The surface covered by the binder, on a cysteine-rich secretory family protein from Anseongella ginsenosidimutans, combined short strands with neighbouring helices and loops, and presented histidines, glutamates and nonpolar side chains. The binder was a nanobody of 122 residues. Every structure and every statement about binding that follows was computed, and none was measured.

Target sequence: MEQQVVQLVNKYRRSKGLSPLRTDPAMQQEAERHSLNMARGRIPLSHNGFEGRIRNVREKTGVKGRSGENVAEGYKTAREVVDAWIRSPGHRKHMLGAFDLTGVGIVRSRNGNLYFTQLFIAVKYNSK

Starting nanobody: QVQLQESGGGLVQPGGSLRLSCSASGSTSSLHVMGWYRQALGKQRELVANINRYGRTYYIDSVKGRFTISRDNAKNMVYLQMNSLKPEDTAVYFCNAYPAILSSGGDDDQYWGQGTQVTVSS

Predicted structure:
Amino acid sequence: MEQQVVQLVNKYRRSKGLSPLRTDPAMQQEAERHSLNMARGRIPLSHNGFEGRIRNVREKTGVKGRSGENVAEGYKTAREVVDAWIRSPGHRKHMLGAFDLTGVGIVRSRNGNLYFTQLFIAVKYNSK
Amino acid sequence: QVQLQESGGGLVQPGGSLRLSCSASGSTSSLHVMGWYRQALGKQRELVANINRYGRTYYIDSVKGRFTISRDNAKNMVYLQMNSLKPEDTAVYFCNAYPAILSSGGDDDQYWGQGTQVTVSS
């Protein structure tokens, strides 16, 4: 399912003339950790700890560009969550953003609900 | 498109109780998480409790066992029963709601009420 989310996001990016995002193992690990924390009830559906997740990825990869995060709860398929994100302007902005690397983590809670996290990072620093 | 209105704040003695209510109106069908944040004078706004549409609750440690969140999905209401109140619970309490998706970077998918003052003082 994690790979399906990336494939659907990249299909959408291709339809808009954008380069595909590449999956990074450190980003996938951080996304899975966040989804686990939400699924276990340690935190609610949220971006709590986002800056720390990005710092950890930067330390492991050396990339320093801009970043983004999309989260979701309760969707049953990769198609459903990606379609919901496409319909939301803020989530769509990340999906079509000037990013290069991504990672997806999906964890099921004890009651069967799925928690989704997708991280996005640009390789090049885009600042004046 | 979604309006949140809090009620039930006030002045109470330590050990007392208050019940906060929040009604949601407008385009409420997309709302998934409803809950309460608080902001004490000179401090950052912090989560207190929330509840998803299936009834799953979350509480910060300092309120566990004293506060109870509940919701009425048919009426688009969320409630916070606050028992055994302490002076450190003094804050403006804000109702908050958002859908089952959330994006980073200051996205306006979340909705906020105007806040209601809770003061715990002898």
């Amino acid at each position: 399912m994690e790979q399906q989310v990336v494939q659907l996001v990249n299909k959408y990016r291709r339809s808009k003339g954008l380069s595909p995002l590449r999956t990074d193992p450190a980003m996938q690990q951080e996304a899975e950790r966040h989804s686990l924390n939400m699924a276990r009830g340690r935190i609610p559906l949220s971006h709590n700890g986002f800056e720390g997740r990005i710092r950890n990825v930067r330390e492991k990869t050396g990339v320093k560009g801009r970043s983004g995060e999309n989260v979701a709860e309760g969707y049953k398929t990769a198609r459903e969550v990606v379609d919901a994100w496409i319909r939301s302007p803020g989530h769509r902005k990340h999906m079509l953003g000037a990013f290069d690397l991504t990672g997806v983590g999906i964890v099921r809670s004890r009651n069967g609900n799925l928690y989704f996290t997708q991280l996005f990072i640009a390789v090049k620093y885009n600042s004046k | 498109q979604v309006q949140l209105q809090e009620s039930g704040g006030g002045l109470v003695q330590p050990g007392g109780s208050l019940r906060l209510s929040c009604s949601a109106s407008g385009s409420t069908s997309s709302l998934h998480v409803m809950g309460w944040y608080r902001q004490a004078l000179g401090k950052q706004r912090e989560l207190v409790a929330n509840i998803n549409r299936y009834g799953r609750t979350y509480y910060i440690d300092s309120v566990k066992g004293r506060f109870t969140i509940s919701r009425d999905n048919a009426k688009n209401m969320v409630y916070l029963q606050m028992n055994s109140l302490k002076p450190e619970d003094t804050a403006v309490y804000f109702c908050n709601a958002y859908p089952a998706i959330l994006s980073s970077g200051g996205d306006d998918d979340q909705y906020w009420g105007q806040g209601t003052q809770v003061t715990v003082s002898s």

Residues are numbered sequentially along each chain, not by an antibody scheme. Initially, the binder's CDR3 ran along the target's E69 to E73 strand and met its H47 and H91, while CDR2 faced the target's M38 to P44. Each candidate carried mutations in the binder and was compared with the running best, at first the starting nanobody.

## Candidate 1

Mutating Y to L at position 98, in CDR3, lowered predicted affinity sharply. The tyrosine had rested against the target's L45 and hydrogen-bonded to its backbone. Leucine lacks both ring and hydroxyl, which may explain why the complex could no longer be modelled reliably.

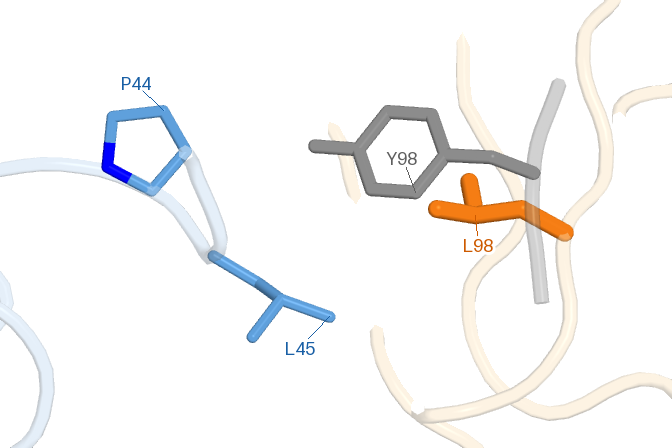
Y to L at position 98 near P44 and L45, with the old side chain gray, the new one orange and target residues blue. Each close-up shows one of several predicted models, with close polar atoms joined by dashes; the text counts only contacts that most of the models share.

## Candidate 2

With Y to S at position 98 and S to N at position 104, the candidate greatly underperformed in silico, and its placement was uncertain. Besides removing the tyrosine, it enlarged a serine that sat against the target's H47, F50 and E69 and hydrogen-bonded to the E69 backbone. Either change could have been responsible.

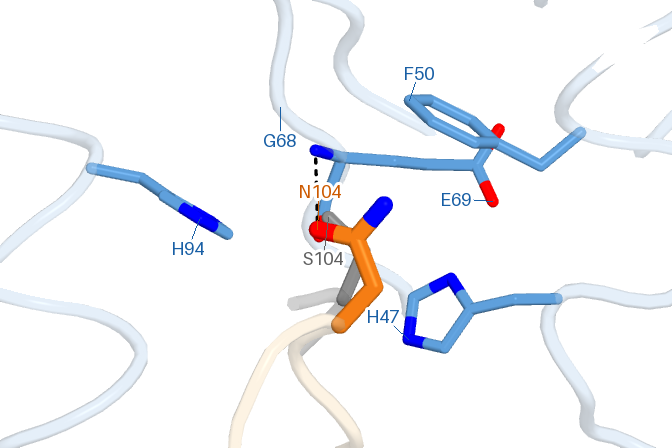
S to N at position 104, with target H47, F50, E69 and H94.

## Candidate 3

I to S at position 101, in CDR3, raised predicted affinity and gave a new running best. Isoleucine had touched the target's A72, Y75, A84, W85 and H91, whereas serine reached only A72 and H91. The binder's S104, however, gained a hydrogen bond to target H94, so a slight resettling of the loop may have outweighed the lost nonpolar contact.

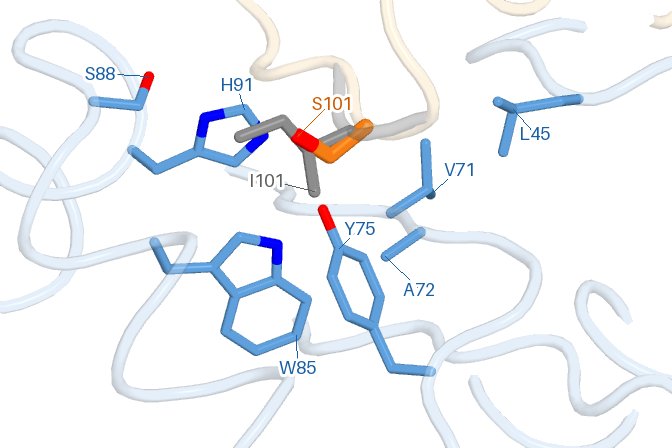
I to S at position 101, with target A72, Y75, W85 and H91.

## Candidate 4

L to W at position 102, together with S to Q at position 104, caused a steep fall in predicted affinity. No dependable arrangement emerged. The backbone of binder L102 had bonded to the target's H47, V71 and H91, and added bulk at either position plausibly kept this closely fitted segment from seating.

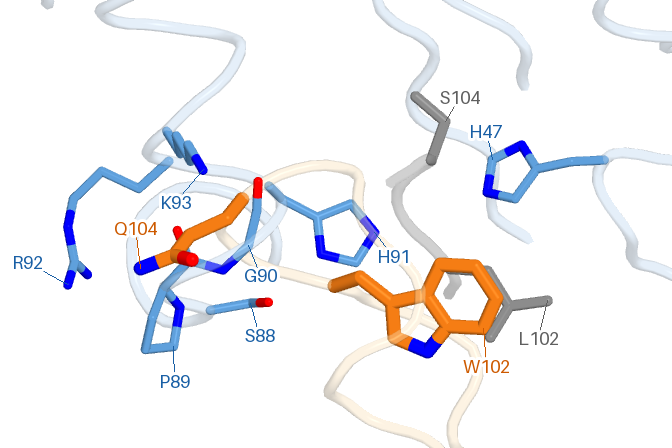
L to W at position 102 and S to Q at position 104, overlaid on the earlier pose near target H47, G90 and H91.

## Candidate 5

Combining Y to R at position 58 with S to I at position 101 underperformed by a wide margin in silico and left the binder's location unresolved. Its Y58, in CDR2, had lain against the target's I43 and P44, a nonpolar patch better suited to a ring than a charge. Because the starting design accommodated isoleucine, arginine was the likelier cause, though it was not tested alone.

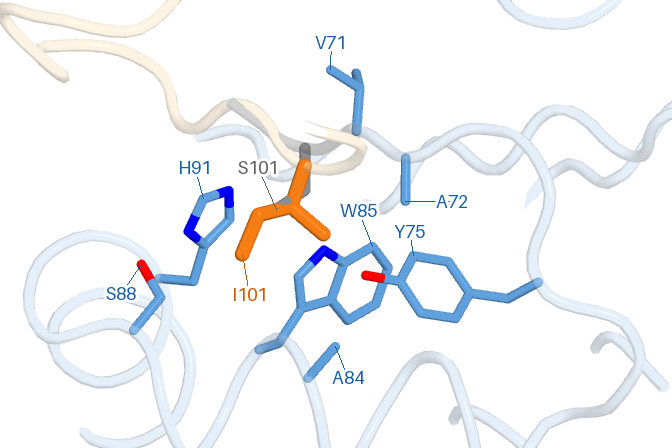
S to I at position 101, with target A72, Y75, W85 and H91.

## Candidate 6

Predicted affinity dropped heavily with S to R at position 104. Arginine formed a salt bridge with target E51 and kept the main-chain pairing with E69, but lost serine's side-chain bond to the E69 backbone and the bonds to H94. The new charge pair apparently could not replace a small hydroxyl held close to the target.

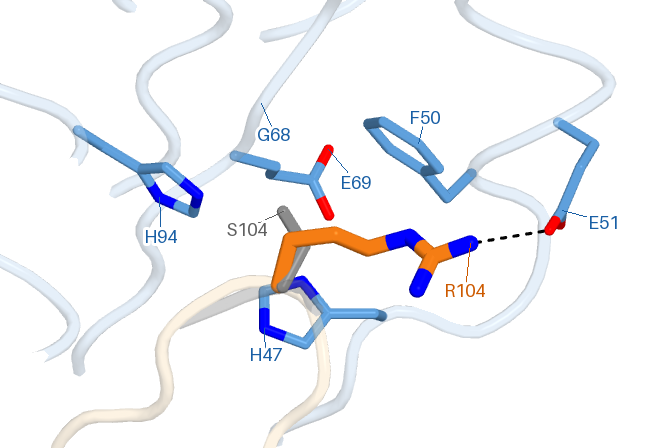
S to R at position 104, with target H47, E51, E69 and H94.

## Candidate 7

R to L at position 56 and L to G at position 102 together underperformed badly in silico, yielding no trustworthy complex. In CDR2, the arginine had hydrogen-bonded to the target's Y115 and the backbone of M38 and A39, which a leucine side chain cannot do. Glycine removed the side-chain contact with target H47 and may also have loosened CDR3.

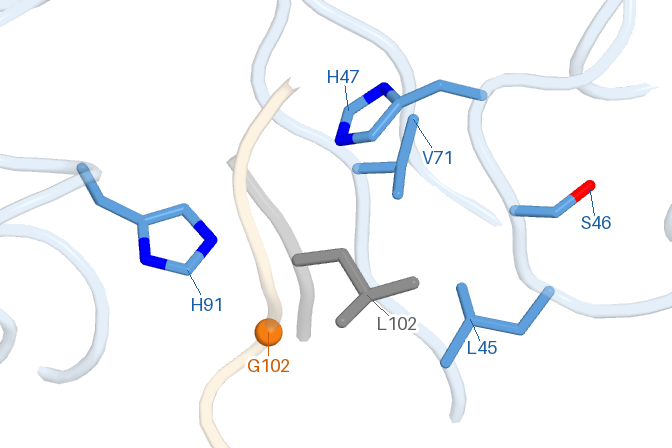
L to G at position 102, overlaid on the earlier pose near target H47, V71 and H91.

## Candidate 8

After R to D at position 56 and S to V at position 103, predicted affinity was far lower. The binder shifted: aspartate bonded to the target's S109, N111, N113 and Y115, while valine lay against L45, S46, H47 and V71 without serine's backbone bonds to H47 and H91. The binder's Y98 also lost target L45, and its framework L47 lost P44. The new contacts seemingly did not compensate.

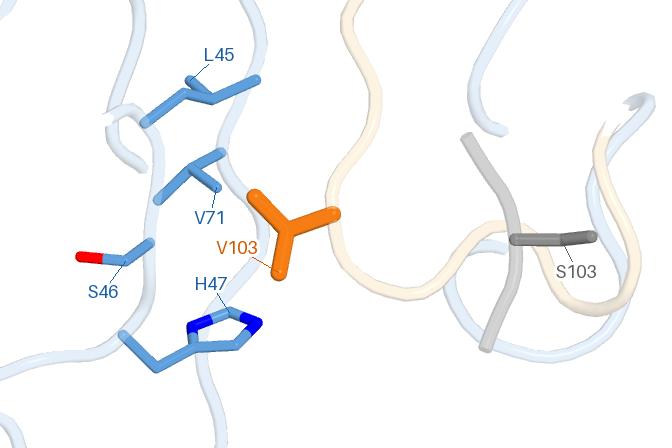
S to V at position 103, with the old binder overlaid on the new pose near target L45, S46, H47 and V71.

## Candidate 9

V to N at position 33, paired with D to E at position 109, outperformed the running best in silico and replaced it. In CDR1, valine had only grazed target L45, whereas asparagine hydrogen-bonded to E73, joining the binder's H32 and N52 around that carboxylate. In CDR3, aspartate had scarcely reached target S88, while the longer glutamate bonded to H91. The binder's N50, Y54 and R56 also gained contact with target P44, N113 and A39, respectively. Neither mutation could be credited separately.

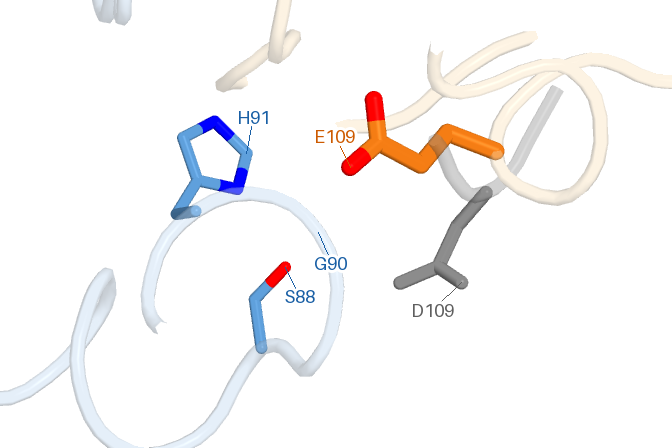
D to E at position 109, with target S88, G90 and H91.

## Candidate 10

S to R at position 101 with L to N at position 102 sent predicted affinity sharply down, and the binder could not be placed with confidence. A long, charged residue replaced the serine beside target A72 and H91, and a polar amide replaced the leucine against H47. Either might have disturbed the loop's fit.

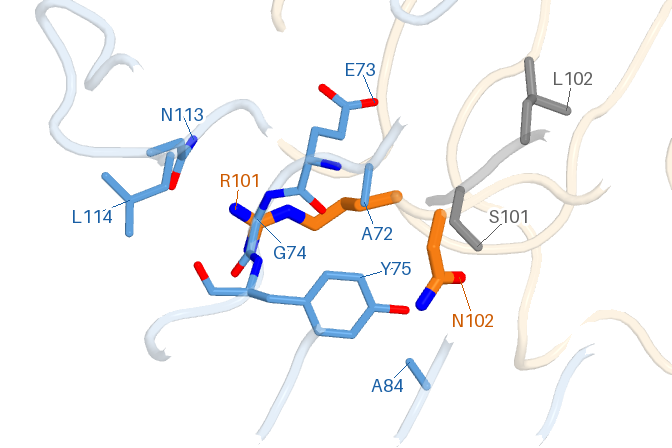
S to R at position 101 and L to N at position 102, overlaid on the earlier pose near target A72, E73 and Y75.

## Candidate 11

A to L at position 100, in CDR3, substantially underperformed in silico. Leucine preserved the backbone bond to target E73 and added side-chain contact with E73 and Y75, but the binder's Y54 and R56 lost their packing against target N113 and A39. Extra bulk here may have levered CDR2 slightly away.

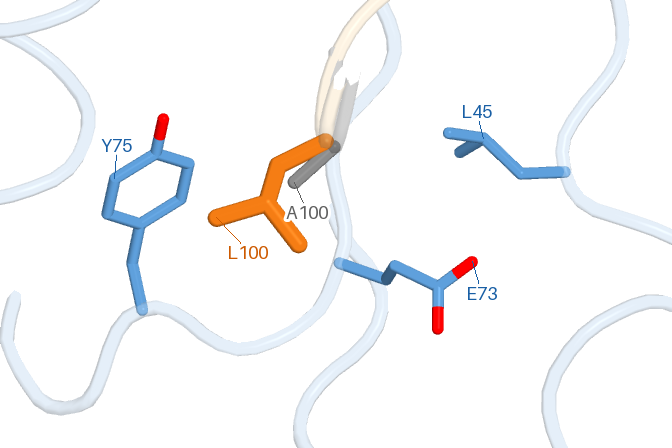
A to L at position 100, with target L45, E73 and Y75.

## Candidate 12

Predicted affinity fell with R to Y at position 56 and S to L at position 101. Leucine added contact with target W85, but tyrosine engaged N111 in place of arginine's partners M38, A39 and Y115. Losing those hydrogen bonds was a plausible cause, although leucine's effect was not isolated.

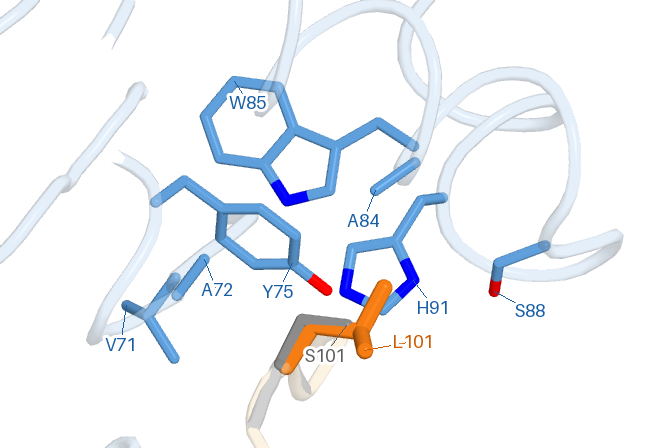
S to L at position 101, with target A72, W85 and H91.

## Candidate 13

A to W at position 100 plus S to Y at position 104 produced a large fall in predicted affinity. Tryptophan reached target Y75, but tyrosine lacked serine's side-chain bonds to H94 and the E69 backbone. The binder's N33 also lost target E73, and its Y54 lost N113. Both results fitted the idea that these positions had little room.

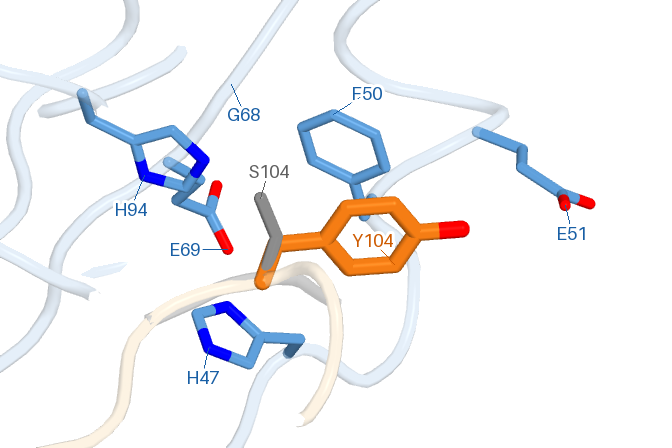
S to Y at position 104, with target H47, F50, E69 and H94.

## Candidate 14

The candidate with N to G at position 33 and P to R at position 99 fell far short of the running best in silico. Its modelled position was unreliable. Glycine removed the amide that bonded to target E73, while the proline, though only brushing L45, may have helped shape CDR3.

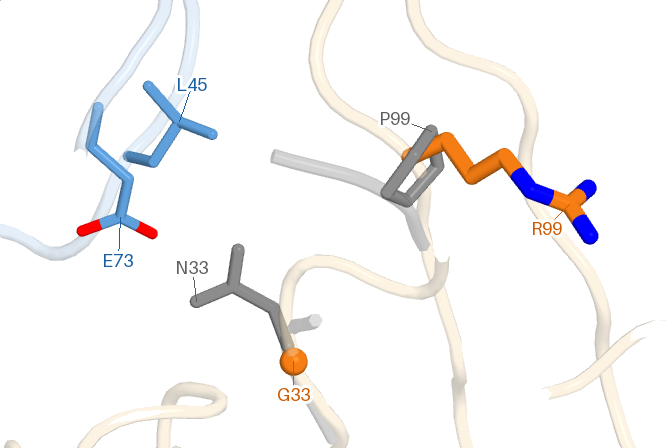
N to G at position 33 and P to R at position 99, overlaid on the earlier pose near target L45 and E73.

## Candidate 15

A to I at position 100 and E to Y at position 109 greatly reduced predicted affinity, with no well-defined complex. Branched isoleucine may have crowded the backbone pairing with target E73, and tyrosine removed the carboxylate that had bonded to H91.

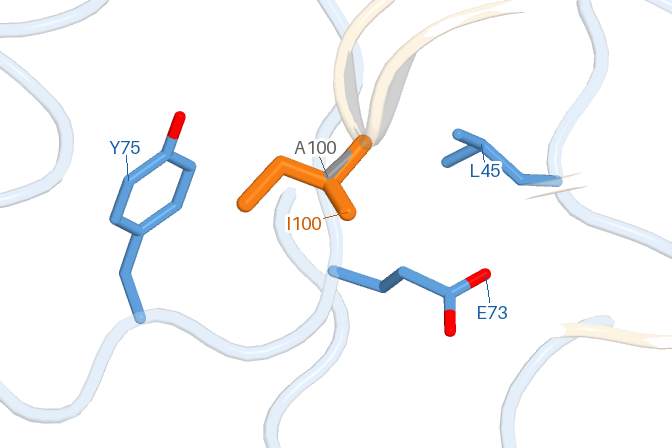
A to I at position 100, with target L45, E73 and Y75.

## Candidate 16

Y to T at position 54, with P to W at position 99, underperformed severely in silico. Threonine in CDR2 lost tyrosine's contact with target N113, and the binder's R56 no longer packed against A39. Tryptophan, like proline, merely skimmed target L45. These modest changes did not fully explain so large a fall.

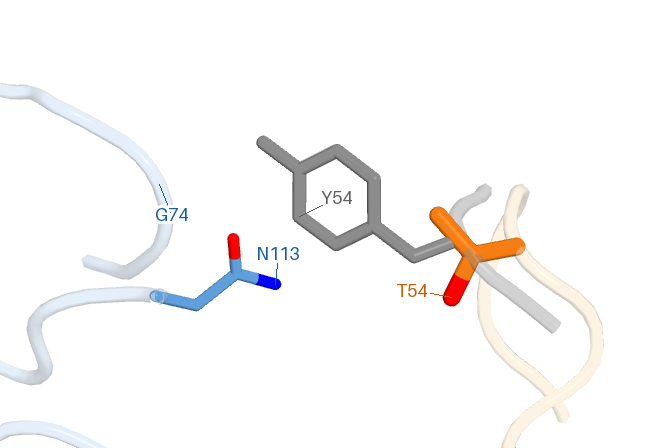
Y to T at position 54, with target G74 and N113.

## Candidate 17

With S to I at position 101 and G to N at position 106, predicted affinity rose, and the candidate became the running best. Isoleucine regained the target's Y75 and W85, while the binder's S104 retained a backbone bond to H94. Asparagine lightly touched target G90, where glycine had made no lasting contact. Since serine had earlier outperformed isoleucine, the gain may have depended on the asparagine or on the mutations at positions 33 and 109.

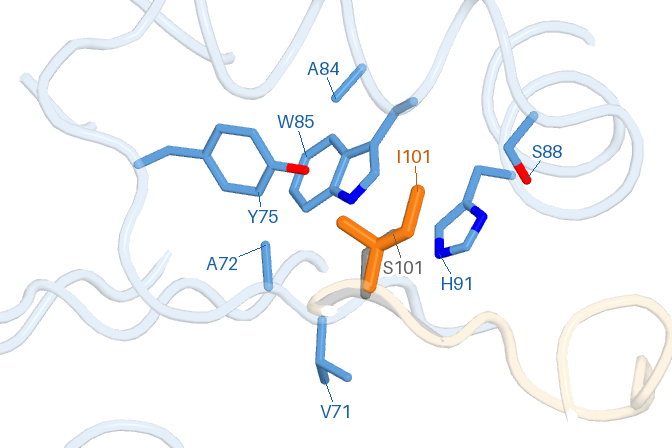
S to I at position 101, with target A72, Y75, W85 and H91.

## Candidate 18

D to S at position 108, in CDR3, left predicted affinity essentially unchanged, and the running best was retained. Neither residue made persistent contact with the target, consistent with an exposed position where the charge mattered little.

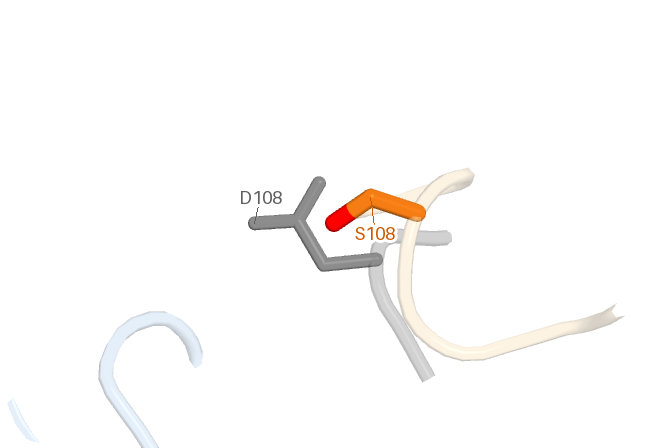
D to S at position 108, with no target residue near enough to be drawn.

## The resulting design

Candidate 17 was the overall best and far outperformed the starting nanobody in silico, with a confidently modelled interface. It carried V to N at position 33, G to N at position 106 and D to E at position 109, while position 101 had returned to isoleucine. The bond from binder E109 to target H91 was not among its final contacts.

Final nanobody: QVQLQESGGGLVQPGGSLRLSCSASGSTSSLHNMGWYRQALGKQRELVANINRYGRTYYIDSVKGRFTISRDNAKNMVYLQMNSLKPEDTAVYFCNAYPAILSSGNDDEQYWGQGTQVTVSS

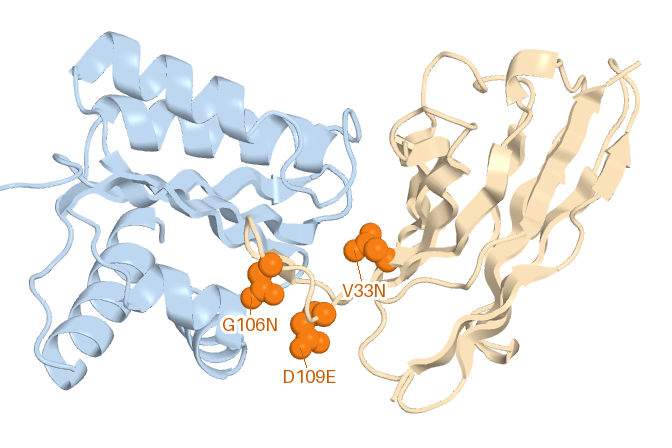
The final complex, with the target pale blue, the binder pale orange and side chains differing from the start as orange spheres.

The predictions favored a binder whose CDR3 residues 100 to 104 lay close to the target, with backbone bonds to its E69, V71, E73, H47 and H91. This called for small side chains, alanine at 100 and serine at 104, alongside the retained L102 and S103. Position 101 accepted serine or an isoleucine against the target's Y75 and W85, depending on context.

Around this core, the favored binder offered tyrosine at 98 to target L45, and polar hydrogen-bonding groups at 32, 33 and 52 to target E73. It also kept Y58 against target I43 and P44, Y54 against N113, and R56 bonded to M38, A39 and Y115, although these CDR2 residues were changed only in paired mutations. The predictions argued against enlarging positions 100 and 104, removing the tyrosine at 98, or trading close-range hydrogen bonds for extra bulk or a new salt bridge.